Side-chain substitutions in an antibody Fv directed at a STAS/SEC14 domain-containing protein

The target, a STAS/SEC14 domain-containing protein from Flavobacteriaceae: MPNKIEHTVYPEYIEITMYGTILPSVEKAEALQRWSKILDLCKKENRKKVLAVSHFEGVYQIDTSFNLVENAGKLGWDHSYKLALVVEDKERFLRLMFIETAMIQYGYEMKLFDKKRAAIKWLLE

The starting Fv: VH: EVQLVQSGGGLVQPGRSLRLSCTASGFTFSHGAVSWVRQAPGKGLEWVGFIRNKANSYTTEYAASVKGRFTISRDDSKSIAYLQMNSLKTEDTAVYYCTRRRIFQLYWGQGTLVTVSS VL: DVVMTQSPLSLPVTPGEPASISCRSSQSLLLSNGFSLLDWYLQKPGQSPQLLIYLASNRASGVPDRFSGSGSGTDFTLKISRVEAEDVGVYYCMQTDRPLRYTFGPGTKVDIK

Computed backbone of the complex, before any changes:
Amino acid sequence: MPNKIEHTVYPEYIEITMYGTILPSVEKAEALQRWSKILDLCKKENRKKVLAVSHFEGVYQIDTSFNLVENAGKLGWDHSYKLALVVEDKERFLRLMFIETAMIQYGYEMKLFDKKRAAIKWLLE
Amino acid sequence: EVQLVQSGGGLVQPGRSLRLSCTASGFTFSHGAVSWVRQAPGKGLEWVGFIRNKANSYTTEYAASVKGRFTISRDDSKSIAYLQMNSLKTEDTAVYYCTRRRIFQLYWGQGTLVTVSS
Amino acid sequence: DVVMTQSPLSLPVTPGEPASISCRSSQSLLLSNGFSLLDWYLQKPGQSPQLLIYLASNRASGVPDRFSGSGSGTDFTLKISRVEAEDVGVYYCMQTDRPLRYTFGPGTKVDIK
């Protein structure tokens, strides 16, 4: 599956759908670039509520995910954003629970979901 | 190697001012918030306040015991955080630590003793 | 504000014996994902605090397996299965439910009998 980002703008939120395969040799750089692009889209469309749906093949090394948490501020992610991340793969979901928790401890509003419908409901509360 | 090196402590009289510094190395200082924690002699740890990063507009919060007297600031270009302590009281006598969260861990400076005495 | 309490406040121990420290928060620290926002720190004499346990039960890197944490919500326990001389110091629980605004327990001083 080639890497791509699709988006749909709704009245109260932006939906981002991500496809691709994680390549270990470049995964940190690609992750930063992807989330930088996502944030640029959020700013362009003036949306702070974000539904991110992940269809990636493969799993980030945990260090890559922690690097994203540490760099969220540099990317321009602030505490006014609300992120619902949808991951249907059970193994990836369990690993990302630590990332969800780290983001919360940094003061960010983020929640992990395995179903898109539940994520939308939470995002619009 | 992540390091937080502190300076600026000492003995001062009540009502006077003192500024503490916390210099960071071995990580990107500008990406995160900095917190100050103090420990009175023979006592436990007490949160003093924090300053957020640039992305969160450098906002600050303070413990009630120091609000209005202490000011936290930072200079990201120098990787330094400051604690400006005004109108010092004898109750402010403590070792002051700067701290910085990195994922699940707080990194701590070596501590700086401030003694407020007549 | 979240109030943290610890018991006991002073714990004299004999090397080789187990030790247990309790921590209680005035509010639940439980996240919907099942983690509790409670960390344990050890301050050895003359040193800055160092992390032992994060998120109630996860040992930090380099921490010996004789240290373990348990509990959820409002009640937490730190256990040392066999106390060693280097374990002397003050043990603090710390809540992180209020991001960046940490609240510490009063500390438990562990010392050799």

Residues are numbered sequentially along each chain, rather than by an antibody convention. All structures and changes in binding described here were computed, and none was measured.

The site comprised two helical stretches of the target, F66 to K74 and M97 to Y106, together with nearby loop residues including D78, H79 and G107. From CDR-H3, heavy-chain I103 and F104 met a hydrophobic patch formed by target F66, V69, F98, T101 and A102, while heavy-chain R100 formed a salt bridge with target E70. CDR-H2 approached target G73, D78 and H79, and the light chain lay along the second helix.

1. Light-chain L31M greatly reduced predicted binding relative to the starting design. The CDR-L1 leucine had rested against target T101 and I104, but with methionine the complex could not be modelled reliably. Both side chains are hydrophobic, so the result suggested that this surface suited the compact, branched shape of leucine better than a longer, more flexible chain. The starting design remained the current lead.

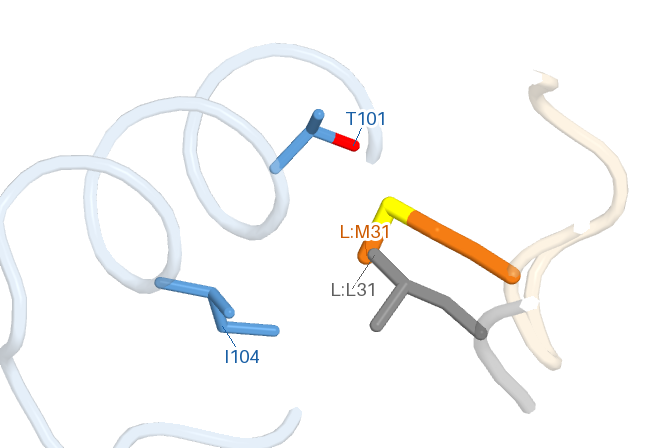
Light-chain L31M beside target T101 and I104, with the old side chain gray, the new one orange and target residues blue, as in all close-ups. Here and below, any dashes link polar atoms that lie close in one sampled model; the description keeps to bonds found in a majority of the models.

2. With heavy-chain H31Y/A55I, the modelled interface improved, and this mutant became the current lead. In CDR-H1, tyrosine lay against target K74 as histidine had, offering a broader ring to the lysine's aliphatic stem. In CDR-H2, alanine had touched target G73, whereas the larger isoleucine reached G76 and D78 in the adjoining loop. Heavy-chain R101 also gained a hydrogen bond from its backbone to target Y106. Fuller coverage of the surface was a plausible explanation, although neither substitution could be credited alone.

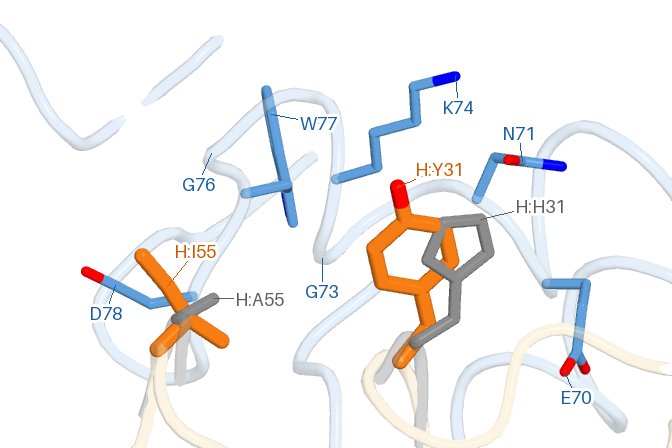
Heavy-chain H31Y/A55I near target G73, K74, G76 and D78.

3. Heavy-chain Y31H/R101L reduced predicted binding and was not kept. The restored histidine still contacted target K74. In CDR-H3, leucine preserved the packing against target Q105 and Y106 and the backbone hydrogen bond to Y106, but its nonpolar side chain could not reproduce the arginine's hydrogen bond to Q105. Nearby, heavy-chain I103 gained contact with target E70 and heavy-chain F104 with Q105, while heavy-chain R100 lost its salt bridge. The missing polar interactions may have contributed, as may the return to histidine.

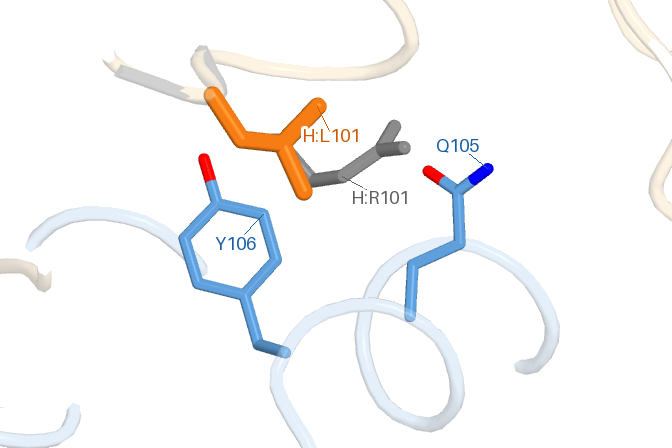
Heavy-chain R101L against target Q105 and Y106.

4. When heavy-chain F104Y was combined with light-chain F35L, the modelled interface deteriorated sharply. Heavy-chain F104 had nestled among target F66, F98, T101 and A102, but tyrosine retained only F66. In CDR-L1, the smaller leucine kept target M97 and lost F98. Both positions had thus let go of the same aromatic residue. A hydroxyl is costly to bury without a partner and leucine covers less area than phenylalanine, so either could have loosened the patch. New contacts from heavy-chain I55 to target G73 and from light-chain N33 to the target M97 backbone did not compensate, and the current lead stood.

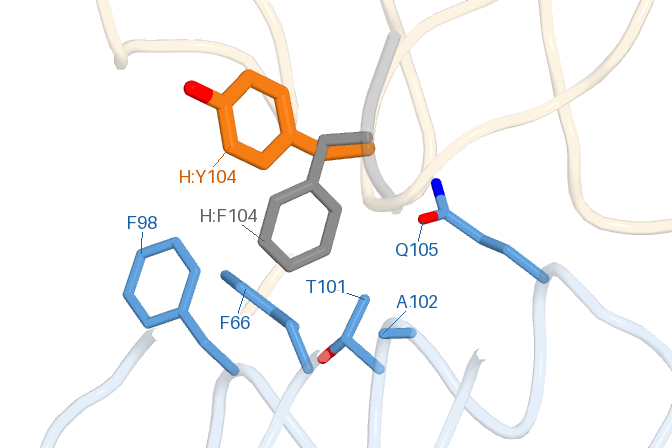
Heavy-chain F104Y among target F66, F98, T101 and A102.

5. Heavy-chain Y31S with light-chain N33D gave much poorer predicted binding and was discarded. No dependable binding orientation emerged, so only the earlier contacts could guide interpretation. Serine removed the ring that had covered target K74. Light-chain N33, in CDR-L1, had hydrogen-bonded to target E100 and T101, and aspartate replaced its donor amide with a negative charge beside the glutamate. Repulsion was a reasonable suspect, but could not be separated from the loss of the tyrosine.

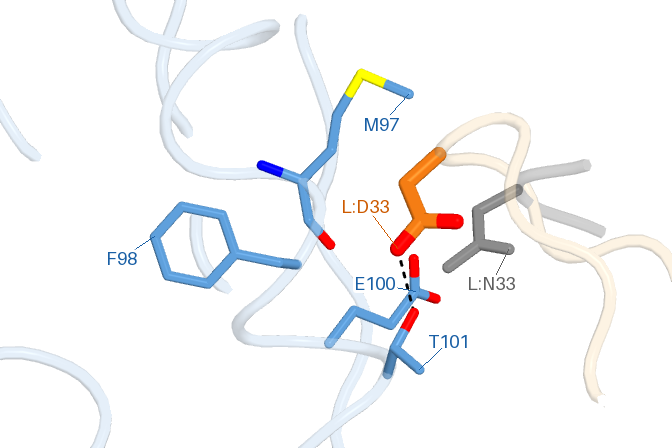
Light-chain N33D near target E100 and T101.

6. Light-chain T96D left predicted binding essentially unchanged. The CDR-L3 threonine had hydrogen-bonded to target Q105, which the aspartate only grazed. This bond therefore appeared to contribute little on balance. With no clear gain, the current lead kept its threonine.

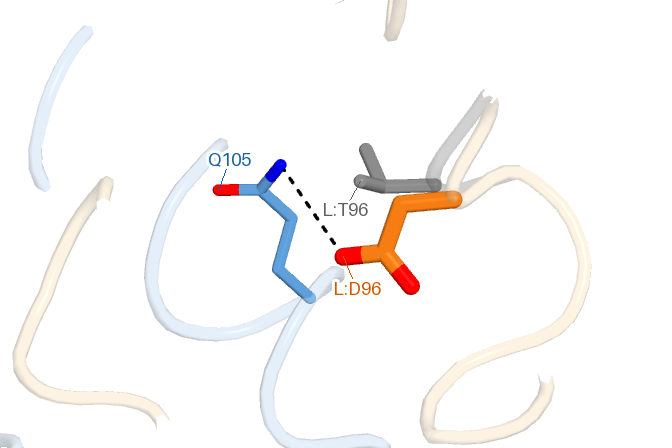
Light-chain T96D next to target Q105.

7. Predicted binding fell steeply with heavy-chain N56P/R102T, which was set aside. N56, in CDR-H2, had lain against target H79 and hydrogen-bonded to its backbone, whereas R102, in CDR-H3, had only brushed target E70 and Y106. The mutant's position on the target was uncertain. Proline has no hydrogen-bond donor and restricts loop geometry, making it the more obvious suspect, though the branched threonine might also have disturbed CDR-H3.

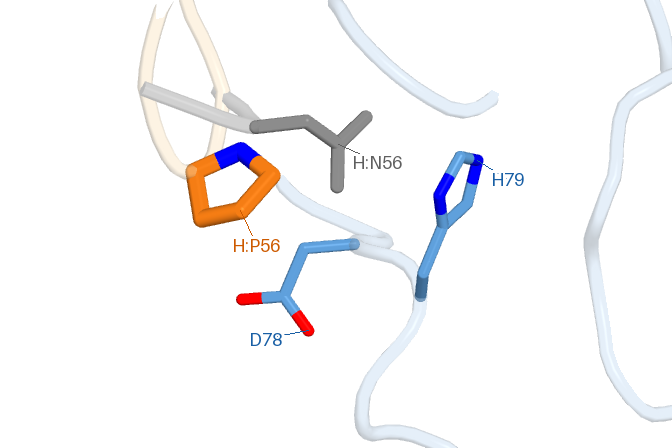
Heavy-chain N56P near target D78 and H79, with the mutant superimposed on the earlier design's pose.

8. For heavy-chain R52L/N56Y, the modelled interface deteriorated severely, and the current lead was retained. Both original CDR-H2 residues had contacted target H79, with asparagine supplying the hydrogen bond to its backbone. The mutant yielded no trustworthy complex. Exchanging a long, charged side chain for leucine and a small amide for a bulky ring probably spoiled the fit around this polar loop, although the separate effects were unknown.

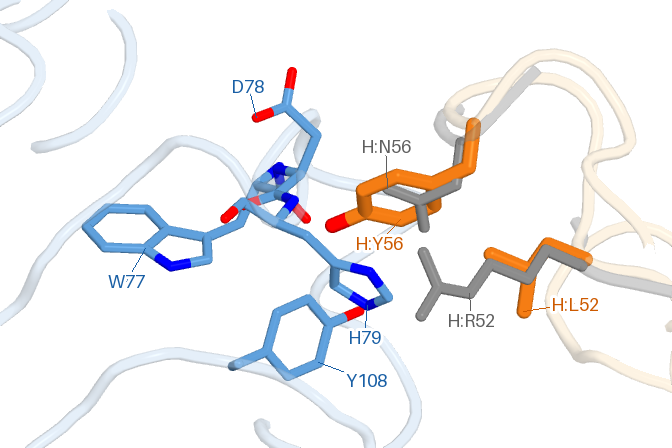
Heavy-chain R52L/N56Y near target W77, D78, H79 and Y108, with the mutant overlaid on the earlier design's pose.

9. Light-chain L100F improved predicted binding and was carried forward as the current lead. The CDR-L3 leucine had made no consistent contact with the target, but phenylalanine reached target H79 and Y106. Because this was a single substitution, the gain could be assigned to it. The larger, flat side chain presumably filled unused space beside the two target rings, adding packing without introducing a polar group that needed a partner.

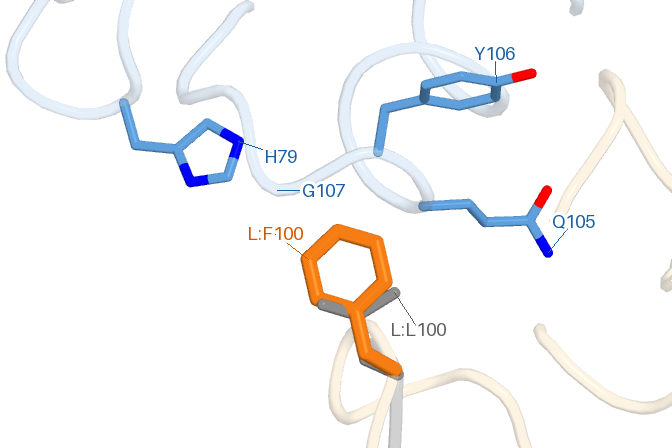
Light-chain L100F beside target H79, Q105, Y106 and G107.

10. The modelled interface improved with heavy-chain R102G and light-chain N58Y, and both entered the current lead. Glycine removed an arginine that had scarcely engaged target E70 and Y106, and itself remained only marginally in touch with Y106. In CDR-L2, tyrosine contacted target F98 as asparagine had, but presented an aromatic face. Better ring packing or a less constrained CDR-H3 could have accounted for the gain.

Elsewhere, heavy-chain I103 gained contact with target E70, and light-chain S32 hydrogen-bonded to K111 on a target strand. Light-chain L55 lost contact with target F98, and the salt bridge from heavy-chain R100 to target E70 disappeared, suggesting that this ion pair was dispensable.

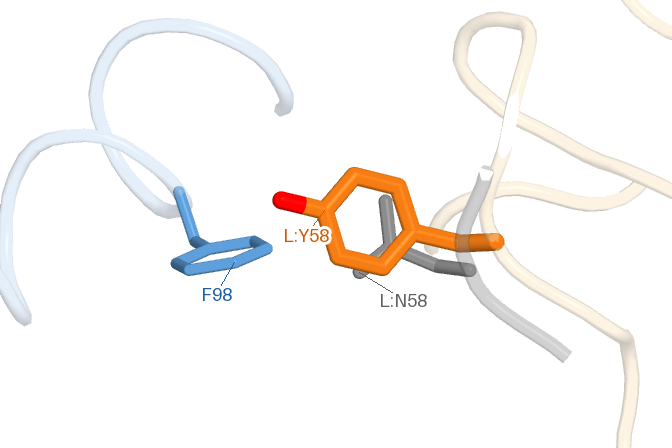
Light-chain N58Y against target F98.

11. Light-chain F35Y/Y58H markedly reduced predicted binding and was not adopted. F35 had covered target M97, F98 and T101, while Y58 also lay against F98. The mutant could not be placed on the target with confidence. Both substitutions kept a ring, but one added a hydroxyl and the other introduced a smaller, more polar imidazole. Aromatic character alone was apparently insufficient at this largely nonpolar surface.

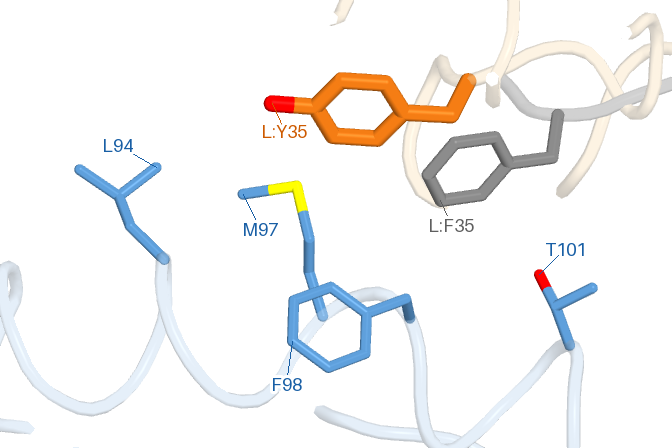
Light-chain F35Y near target L94, M97, F98 and T101.

12. Heavy-chain R101Y paired with light-chain F35W caused a large drop in predicted binding, leaving the current lead in place. The arginine had hydrogen-bonded to target Q105 and lain along Q105 and Y106, and the phenylalanine had fitted against target M97, F98 and T101. No convincing arrangement was found for the mutant. A rigid tyrosine may have been unable to follow the arginine's path, or tryptophan may have crowded the helix.

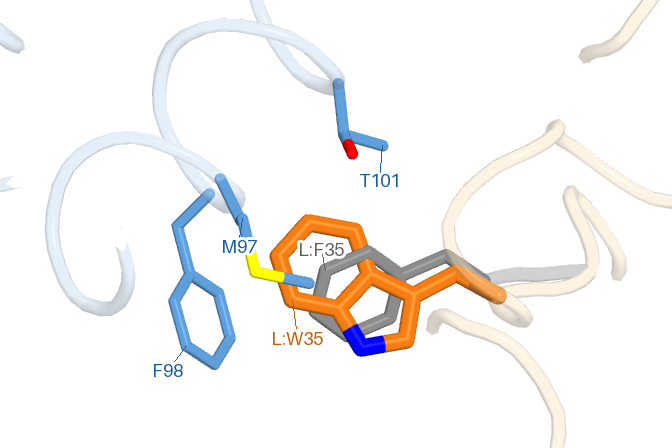
Light-chain F35W near target M97, F98 and T101, with the mutant superimposed on the earlier design's pose.

13. With heavy-chain I55W/N56T, the modelled interface deteriorated substantially, and neither substitution was kept. Despite its size, tryptophan held only target D78 and lost G76. Threonine still touched target H79, but lost both the hydrogen bond to its backbone and the contact with D78, suggesting that a polar group also needed the right reach. Contacts farther away vanished too: heavy-chain I103 with target E70, light-chain S32 with K111, and light-chain F35 with T101. The heavy-chain R100 salt bridge returned without rescuing the mutant.

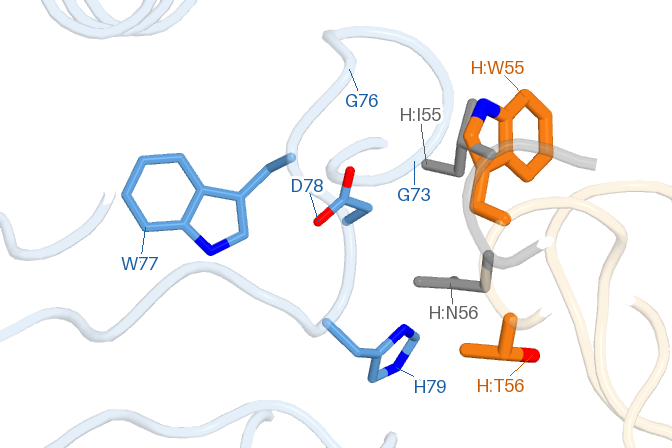
Heavy-chain I55W/N56T along target G76, W77, D78 and H79.

14. Predicted binding was greatly reduced by heavy-chain G102R with light-chain N33P, and the mutant was rejected. Its orientation on the target was unresolved. Glycine had made only a glancing contact with target Y106, and arginine had been accommodated at that position in earlier leads. Suspicion therefore fell mainly on the proline, which removed the amide that had bonded to target E100 and T101 and may have distorted CDR-L1, although the reversal could have contributed.

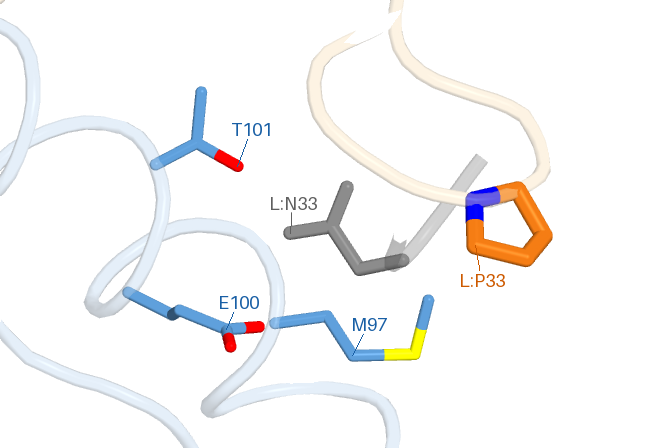
Light-chain N33P near target M97, E100 and T101, with the mutant overlaid on the earlier design's pose.

The best design was mutant 10, carrying heavy-chain H31Y/A55I/R102G and light-chain N58Y/L100F. Its complex was modelled with confidence, and its predicted binding was far better than that of the starting Fv.

The final sequence: VH: EVQLVQSGGGLVQPGRSLRLSCTASGFTFSYGAVSWVRQAPGKGLEWVGFIRNKINSYTTEYAASVKGRFTISRDDSKSIAYLQMNSLKTEDTAVYYCTRRGIFQLYWGQGTLVTVSS VL: DVVMTQSPLSLPVTPGEPASISCRSSQSLLLSNGFSLLDWYLQKPGQSPQLLIYLASYRASGVPDRFSGSGSGTDFTLKISRVEAEDVGVYYCMQTDRPFRYTFGPGTKVDIK

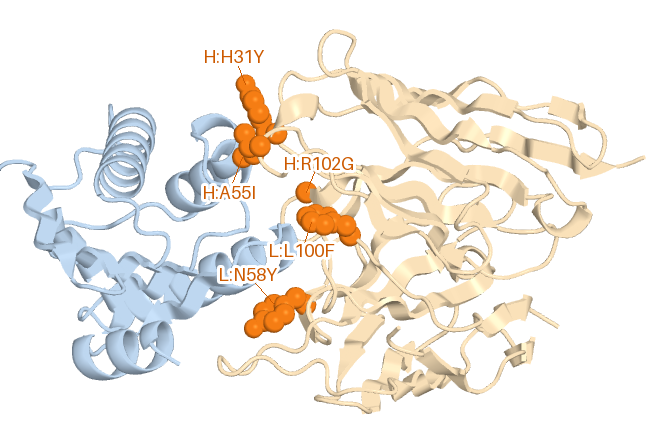
The whole final complex, with the target pale blue, the binder pale orange and side chains that differ from the start shown as orange spheres.

Overall, the predictions favored closely fitted nonpolar side chains over the target's helices: heavy-chain I103 and F104 around target F66, V69 and F98, light-chain F35 over M97 and F98, and light-chain L31 against T101 and I104. They favored phenylalanine at light-chain 100, beside target H79 and Y106. Heavy-chain Y31 with I55, and heavy-chain G102 with light-chain Y58, were supported as pairs.

At the polar positions, the predictions favored keeping hydrogen-bond donors of suitable reach: heavy-chain R52 and N56 at target H79, heavy-chain R101 at Q105, and light-chain N33 at E100 and T101. The heavy-chain R100 salt bridge and light-chain T96 hydrogen bond seemed less important. The changes to avoid were methionine at light-chain 31 and, on the evidence of paired substitutions, added hydroxyls or altered bulk at heavy-chain F104 and light-chain F35, negative charge beside target E100, and proline or other replacements for the two contacting asparagines.